Biochemist: A phenylalanine on a helix marks our site on the Enterobacterales monooxygenase ycnE, with strands alongside. The binder is a nanobody, numbered sequentially along its chain.

The target: MSEVRIVATLIAKPEHKAAIHSAVERVVEPSRQEMGNIQYDLHEEIGHKGTYVFFEVWASQEAVDRHNNTVHFQNFVKEVEGKLETLDIKVLHQIA

The starting nanobody: EVQLVESGGGLVQAGGSLRLSCVASGITISNDIMAWYRQPPGNERDWVATIIIEATFYADSVKGRFTVSRDNAKNTLYLQMNSLEPEDTATYYCWDENYAIWGQGTLVTVSS

This is the structural model for those sequences.
């Protein structure tokens, strides 16, 4: 079994913080409802308003591929395009 | 065998342009989340650009100068680099999130 773990960091442009906050909140529950989602948790970095971090665990790469093609994820991508200062996505395997 | 192979690097004068290619084999990249990263000499790998479906995202340091694109018929990711600066000197890596694989890298050297 090949669980896929993802840490995604989004830093909103200062003028877009409210829009990004709404977008990142909105994508959470639909993502949690997907088959193969084990964890989908949104965080805002303490002391850095507008910096968001997702902790995600998916049952398989196929589940990630399906997630990336959902309407809710594609709407999320459209909502955040052009409004981020930083986008960093790390795909991880657990080693301890 | 799944591979990403970058090409198009080289020596270029400041103000010049290069187009990098990342050819995928053993996979079809048409809807993958893909990115370019770069590693300047003696430094850590830095994010440059990401493409998700048709949406593109850029680091502030390259905005307006670099463009990421994908040609599905050629199974190839591109990075068009314009108005190059010496600070853009780095090894550039292609990344496919869906397969969690890196290319081998292509060196770009920008002379002043």
């Amino acid at each position: 079994m090949s669980e896929v773990r993802i840490v995604a960091t989004l830093i909103a442009k200062p003028e877009h913080k409210a829009a990004i906050h709404s977008a990142v909140e909105r994508v959470v529950e639909p993502s949690r409802q997907e088959m193969g989602n084990i964890q989908y948790d949104l965080h805002e970095e303490i002391g850095h308003k507008g910096t968001y971090v997702f902790f995600e665990v998916w049952a398989s790469q196929e589940a990630v591929d399906r997630h990336n093609n959902t309407v809710h994820f594609q709407n999320f991508v459209k909502e955040v395009e052009g409004k981020l200062e930083t986008l960093d996505i790390k795909v991880l395997h657990q080693i301890a | 065998e799944v591979q990403l192979v970058e090409s198009g690097g080289g020596l270029v004068q400041a103000g010049g342009s290069l187009r990098l290619s990342c050819v995928a084999s053993g996979i079809t990249i048409s809807n993958d989340i893909m990115a370019w990263y770069r590693q300047p000499p003696g430094n850590e790998r830095d994010w440059v650009a990401t493409i998700i479906i048709e949406a593109t995202f850029y680091a502030d340091s390259v905005k307006g100068r670099f463009t990421v694109s994908r040609d599905n018929a050629k199974n190839t990711l591109y990075l068009q680099m314009n108005s190059l600066e010496p600070e853009d000197t780095a090894t550039y890596y292609c990344w496919d999130e869906n397969y969690a694989i890196w290319g081998q890298g292509t060196l770009v050297t920008v002379s002043s």

Structural biologist: Every structure and outcome here is computed, with no assay behind it. In the starting model, CDR2 lies against the target's Phe73, Val77 and Glu81, while CDR3 reaches Gln61, Asp65 and Val91.

Biochemist: Each swap goes into the baseline, our best design so far. Does Ile52Leu in CDR2 leave binding intact?

Structural biologist: No, predicted binding suffers badly. Ile52 rests against the target's Phe73 and Val77, whereas the leucine mutant has no reliable placement. Both are hydrophobic, so where the side chain branches may matter.

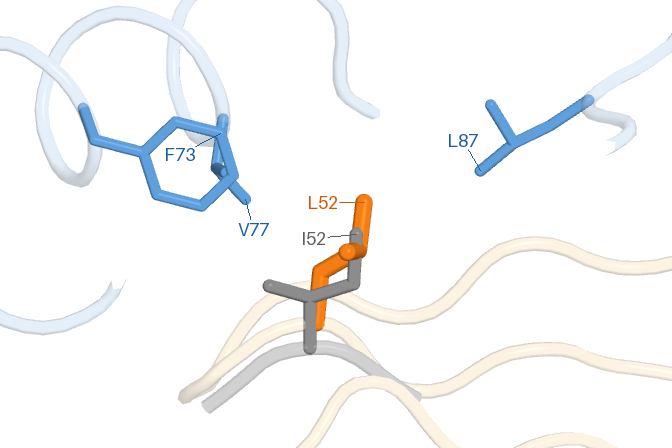
Ile52Leu near Phe73, Val77 and Leu87, with the old side chain gray, the new orange and target residues blue. In every panel, a dashed line is a polar contact in that particular model; some don't hold up in repeat predictions, and the text doesn't count them.

Biochemist: Can Ile53Asn, next door, out-bind the baseline?

Structural biologist: Yes, it is predicted to. Isoleucine leans on the target's Gln74; asparagine only grazes Gln74 and Asn68. A polar amide probably suits those polar neighbors better than a hydrocarbon does. This becomes the baseline.

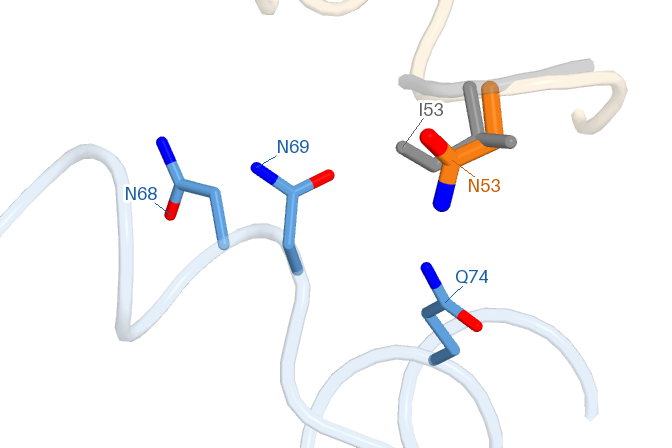
Ile53Asn with the target's Asn68, Asn69 and Gln74.

Biochemist: Rank Asn53Arg against that baseline. Which binds more strongly?

Structural biologist: The baseline, by a wide computed margin. Arginine replaces asparagine's light touch with a hydrogen bond to the target's Asn69 and contact with Gln74. Those additions don't explain the loss; its length or charge may be the cost.

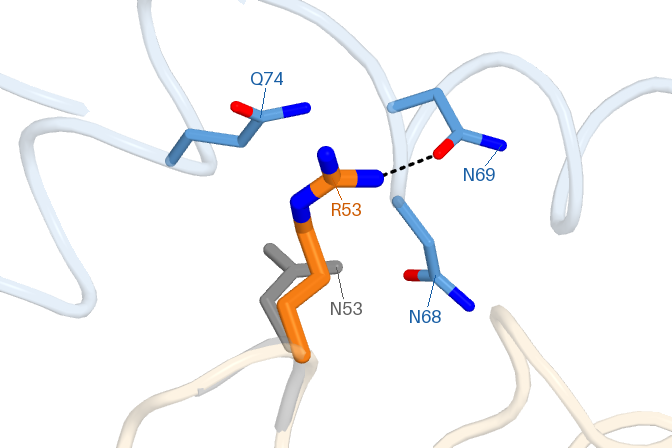
Asn53Arg with the target's Asn68, Asn69 and Gln74.

Biochemist: Is Phe57Ser, also in CDR2, a gain or a loss?

Structural biologist: A large predicted loss. Phe57 nestles among the target's Val77, Val80, Glu81, Leu84 and Leu87, a mostly hydrophobic patch. Small, polar serine presumably cannot cover it, and the mutant's position becomes uncertain.

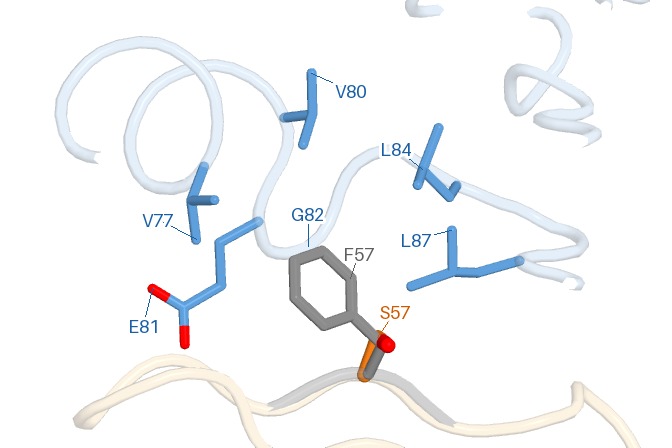
Phe57Ser, laid onto the baseline pose, with the target's Val77, Val80, Glu81, Leu84 and Leu87.

Biochemist: Is Asn53Ser a better binder than the baseline?

Structural biologist: No, they are predicted to be on par. Serine hydrogen-bonds to the target's Gln74, which asparagine only brushes. Either small, neutral polar residue seems acceptable, and Asn53 stays.

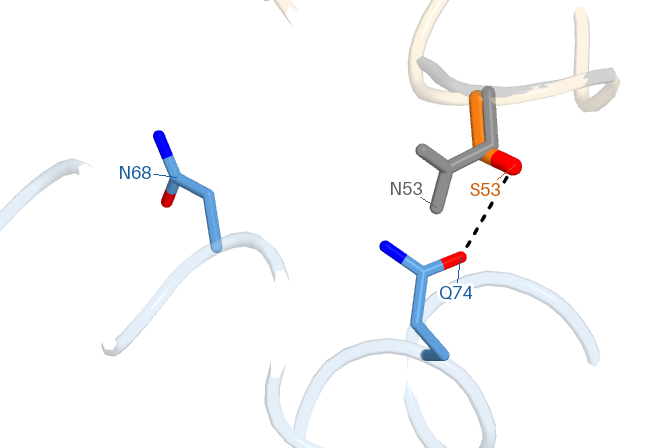
Asn53Ser with the target's Asn68 and Gln74.

Biochemist: Consider Phe57Trp. Does it raise, lower or preserve binding?

Structural biologist: It lowers predicted binding sharply, leaving no dependable arrangement. Tryptophan is still aromatic, but its double ring may be too large for phenylalanine's place between the target's Val77 and Leu87.

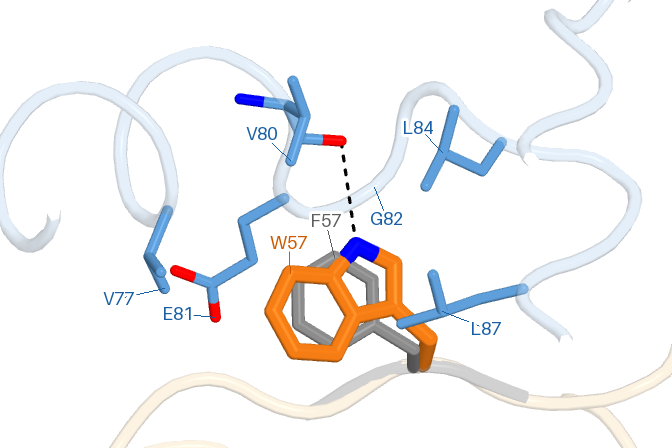
Phe57Trp with the target's Val77, Val80, Glu81, Leu84 and Leu87.

Biochemist: Does Asn53Glu leave binding intact?

Structural biologist: No, modelled binding is severely impaired. Asparagine's slight contact with the target's Asn68 and Gln74 gives way to an unresolved complex. With arginine also faring poorly, long charged side chains look unwelcome whatever their sign.

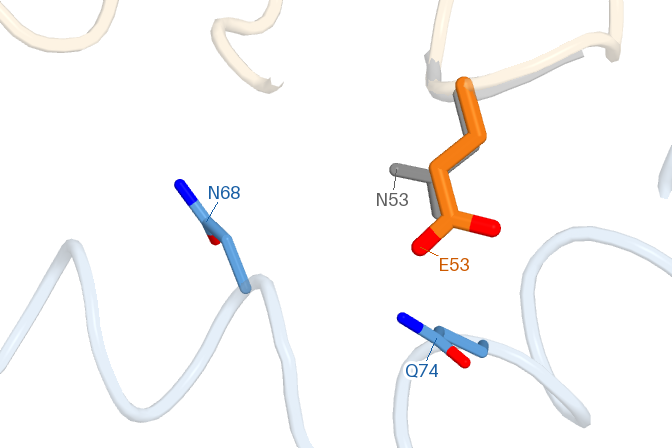
Asn53Glu, laid onto the baseline pose, with the target's Asn68 and Gln74.

Biochemist: Can Phe57Leu out-bind the baseline?

Structural biologist: No, it falls far short in the predictions and finds no convincing fit. Leucine keeps the hydrophobicity but lacks the flat ring lying against the target's valines and leucines. Greasiness alone appears insufficient.

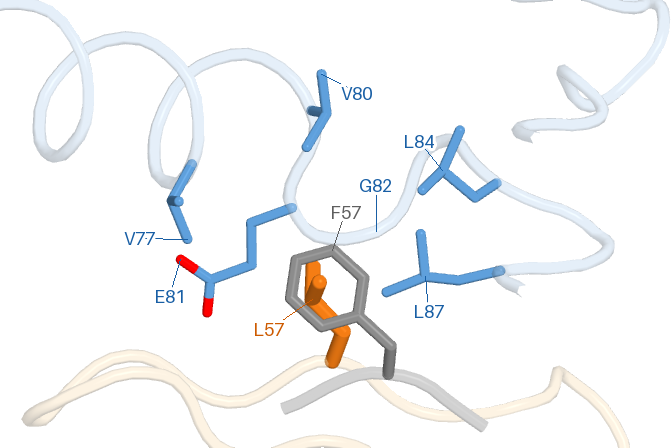
Phe57Leu with the target's Val77, Val80, Glu81, Leu84 and Leu87.

Biochemist: Which binds more strongly, Ile52Val or the baseline?

Structural biologist: The baseline is predicted to be much stronger. Its Ile52 contacts the target's Val77, while the valine mutant cannot be placed with confidence. Valine keeps the branching but loses a carbon. Taken with leucine, that suggests both reach and shape count.

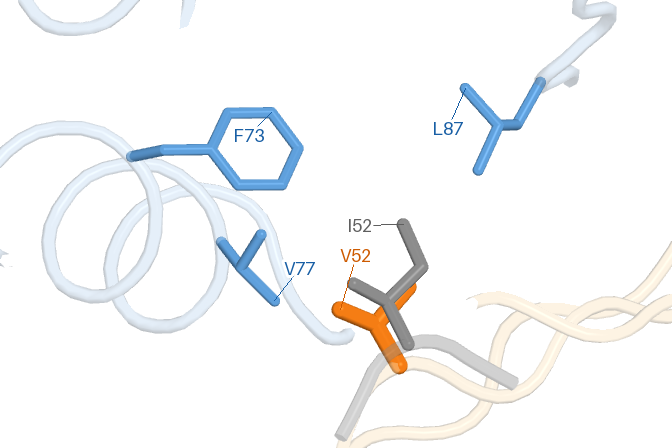
Ile52Val with the target's Phe73, Val77 and Leu87.

Biochemist: Is Tyr58Pro in CDR2 a gain or a loss?

Structural biologist: A plain loss in the model. Tyr58 skims the target's Leu84 and Glu85, and proline holds no consistent contact. The binder's framework Tyr37 also loses its hydrogen bond to the target's Asp88. Proline may distort the backbone and shift the surrounding interface.

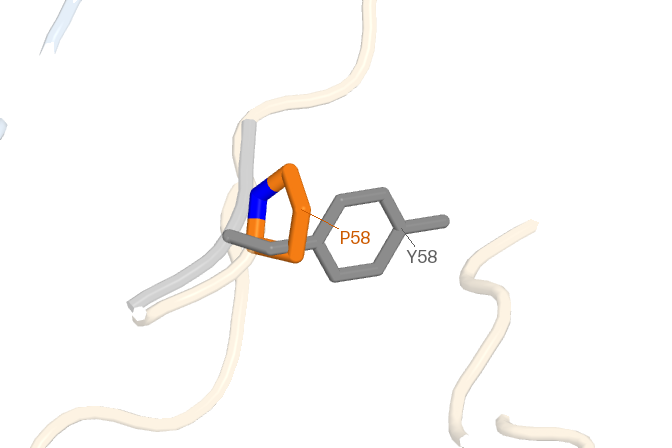
Tyr58Pro, with no target residue close enough to draw.

Biochemist: Is Asn53Pro a better binder than the baseline?

Structural biologist: No, it is expected to be far poorer, with no trustworthy docking. Proline offers no polar side chain to the target's Asn68 and Gln74, which asparagine borders, and its ring may strain the loop.

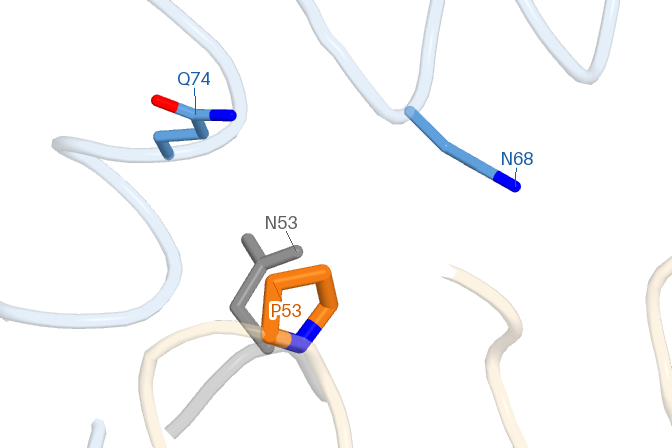
Asn53Pro, laid onto the baseline pose, with the target's Asn68 and Gln74.

Biochemist: Does Phe57Tyr raise, lower or preserve binding?

Structural biologist: It lowers computed binding greatly, and the complex is poorly defined. Tyrosine adds only a hydroxyl, but the patch around the target's Val80 and Leu84 may offer it neither room nor a hydrogen-bond partner.

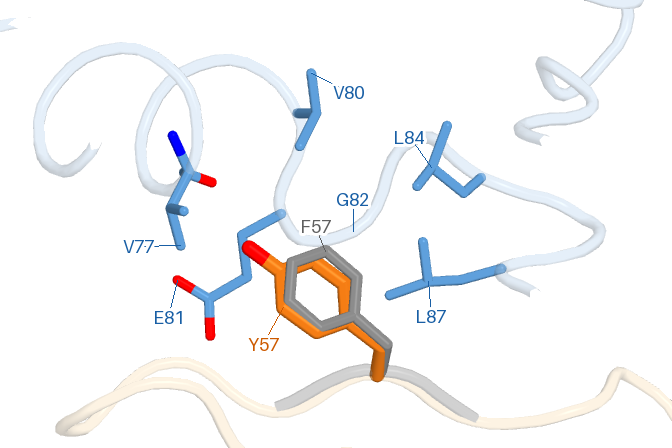
Phe57Tyr, laid onto the baseline pose, with the target's Val77, Val80, Glu81, Leu84 and Leu87.

Biochemist: Does Phe57Met leave binding intact?

Structural biologist: No, predicted binding drops steeply, again without a settled orientation. Methionine is hydrophobic and adaptable, yet its flexible chain apparently cannot reproduce the ring's broad contact with the target.

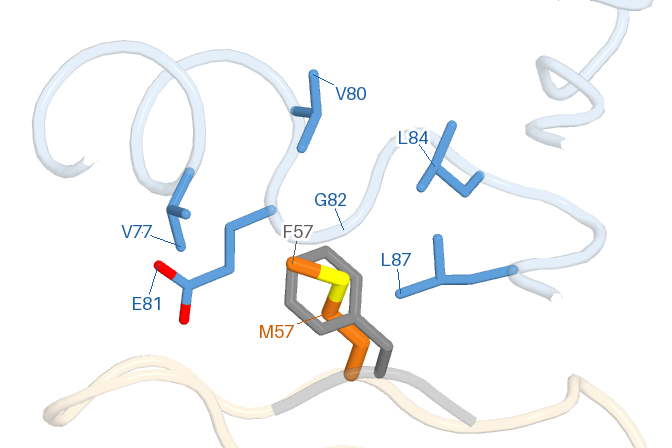
Phe57Met with the target's Val77, Val80, Glu81, Leu84 and Leu87.

Biochemist: Can Asn98Ser, over in CDR3, out-bind the baseline?

Structural biologist: Yes, by a large predicted margin, and it becomes the baseline. Like asparagine, serine makes a backbone hydrogen bond to the target's Gln61 and a hydrogen bond to Asp65. The differences lie elsewhere. The binder's Glu97 leaves the target's Ile89 and Val91 and hydrogen-bonds to Asn68, though it now sits near the like-charged Asp65. Framework Trp47 gains a hydrogen bond to the backbone of the target's Leu87. The shorter side chain perhaps lets the nanobody settle differently, moving a carboxylate off hydrophobic surface.

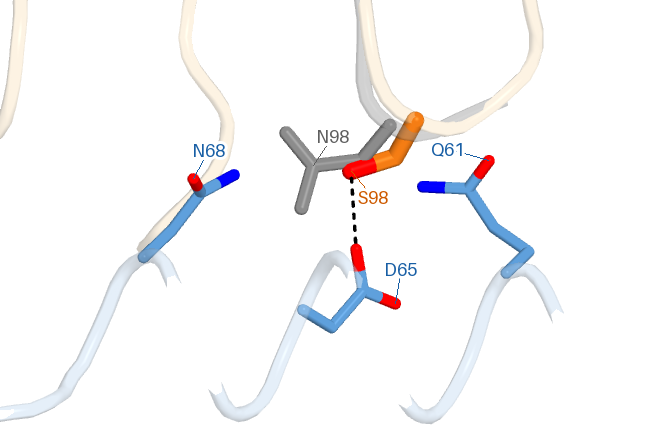
Asn98Ser with the target's Gln61, Asp65 and Asn68.

Biochemist: Rank Phe57Ser against this new baseline. Which is stronger?

Structural biologist: The baseline, by far, in the predictions. Without the ring on the target's hydrophobic patch, the mutant again lacks a credible placement. The CDR3 gain does not appear to compensate.

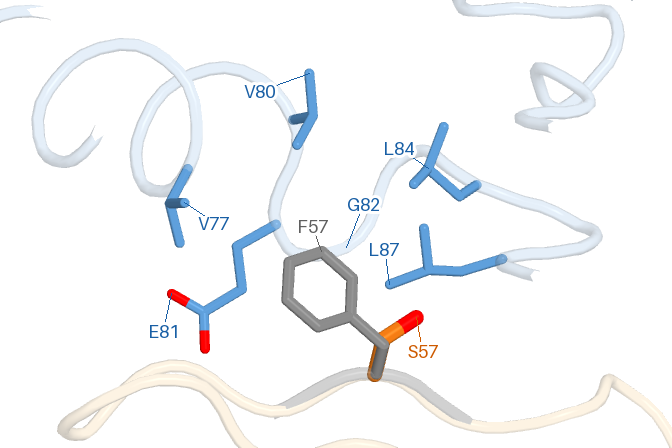
Phe57Ser, laid onto the baseline pose, with the target's Val77, Val80, Glu81, Leu84 and Leu87.

Biochemist: Is Thr56Arg in CDR2 a gain or a loss?

Structural biologist: Neither; a predicted wash. Both residues hydrogen-bond to the target's Glu81 through the backbone, which may explain the tolerance. The binder's Asp60 gains a salt bridge with the target's Lys13, while Ile33 in CDR1 loses contact with the target's Ile89. Thr56 stays.

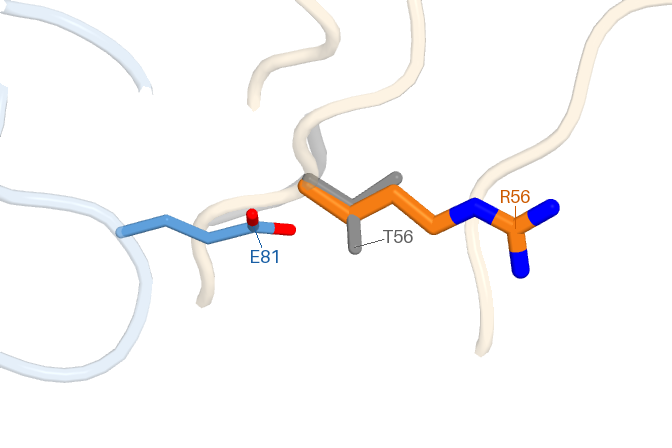
Thr56Arg with the target's Glu81.

Biochemist: Is Phe57Asn a better binder than the baseline?

Structural biologist: No, its modelled binding is much poorer, with no clear binding mode. A small polar amide is probably a poor substitute for a ring against the target's valines and leucines.

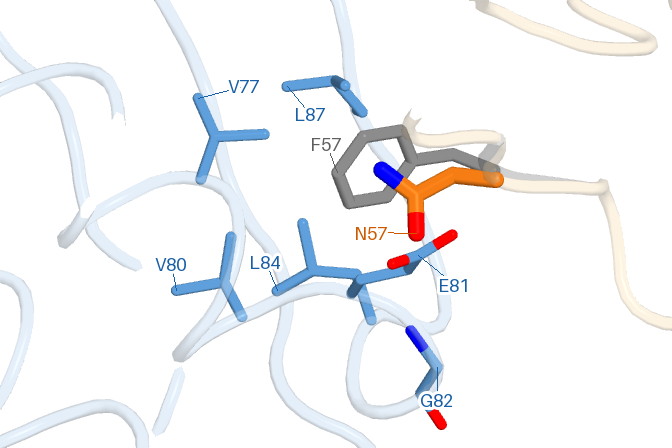
Phe57Asn, laid onto the baseline pose, with the target's Val77, Val80, Glu81, Leu84 and Leu87.

Biochemist: Which design is best overall?

Structural biologist: The one carrying Ile53Asn and Asn98Ser. It is predicted to bind far better than the start, with a confidently modelled interface in which Asn53 now hydrogen-bonds to the target's Gln74.

Its sequence: EVQLVESGGGLVQAGGSLRLSCVASGITISNDIMAWYRQPPGNERDWVATIINEATFYADSVKGRFTVSRDNAKNTLYLQMNSLEPEDTATYYCWDESYAIWGQGTLVTVSS

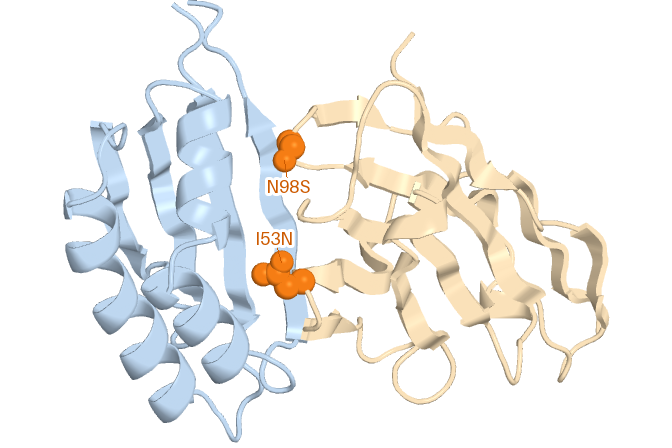
The final complex, target pale blue and binder pale orange, with side chains that differ from the start as orange spheres.

Biochemist: So what does this target want from a binder?

Structural biologist: The predictions favor a closely fitted hydrophobic center in CDR2: phenylalanine at 57 against the target's Val77, Val80, Leu84 and Leu87, and isoleucine at 52 against Val77. Every replacement tried at either position, however conservative, fares far worse.

Around that center they favor small, neutral polar side chains: asparagine or serine at 53 beside the target's Gln74, and serine at 98 beside Asp65. Position 56 bonds through its backbone and accepts threonine or arginine. The binder's Ile33, Tyr37, Trp47 and Trp95 support the interface along the target's strands, though no swap tests them directly. The predictions argue against long charged residues at 53, and against proline at 53 or 58.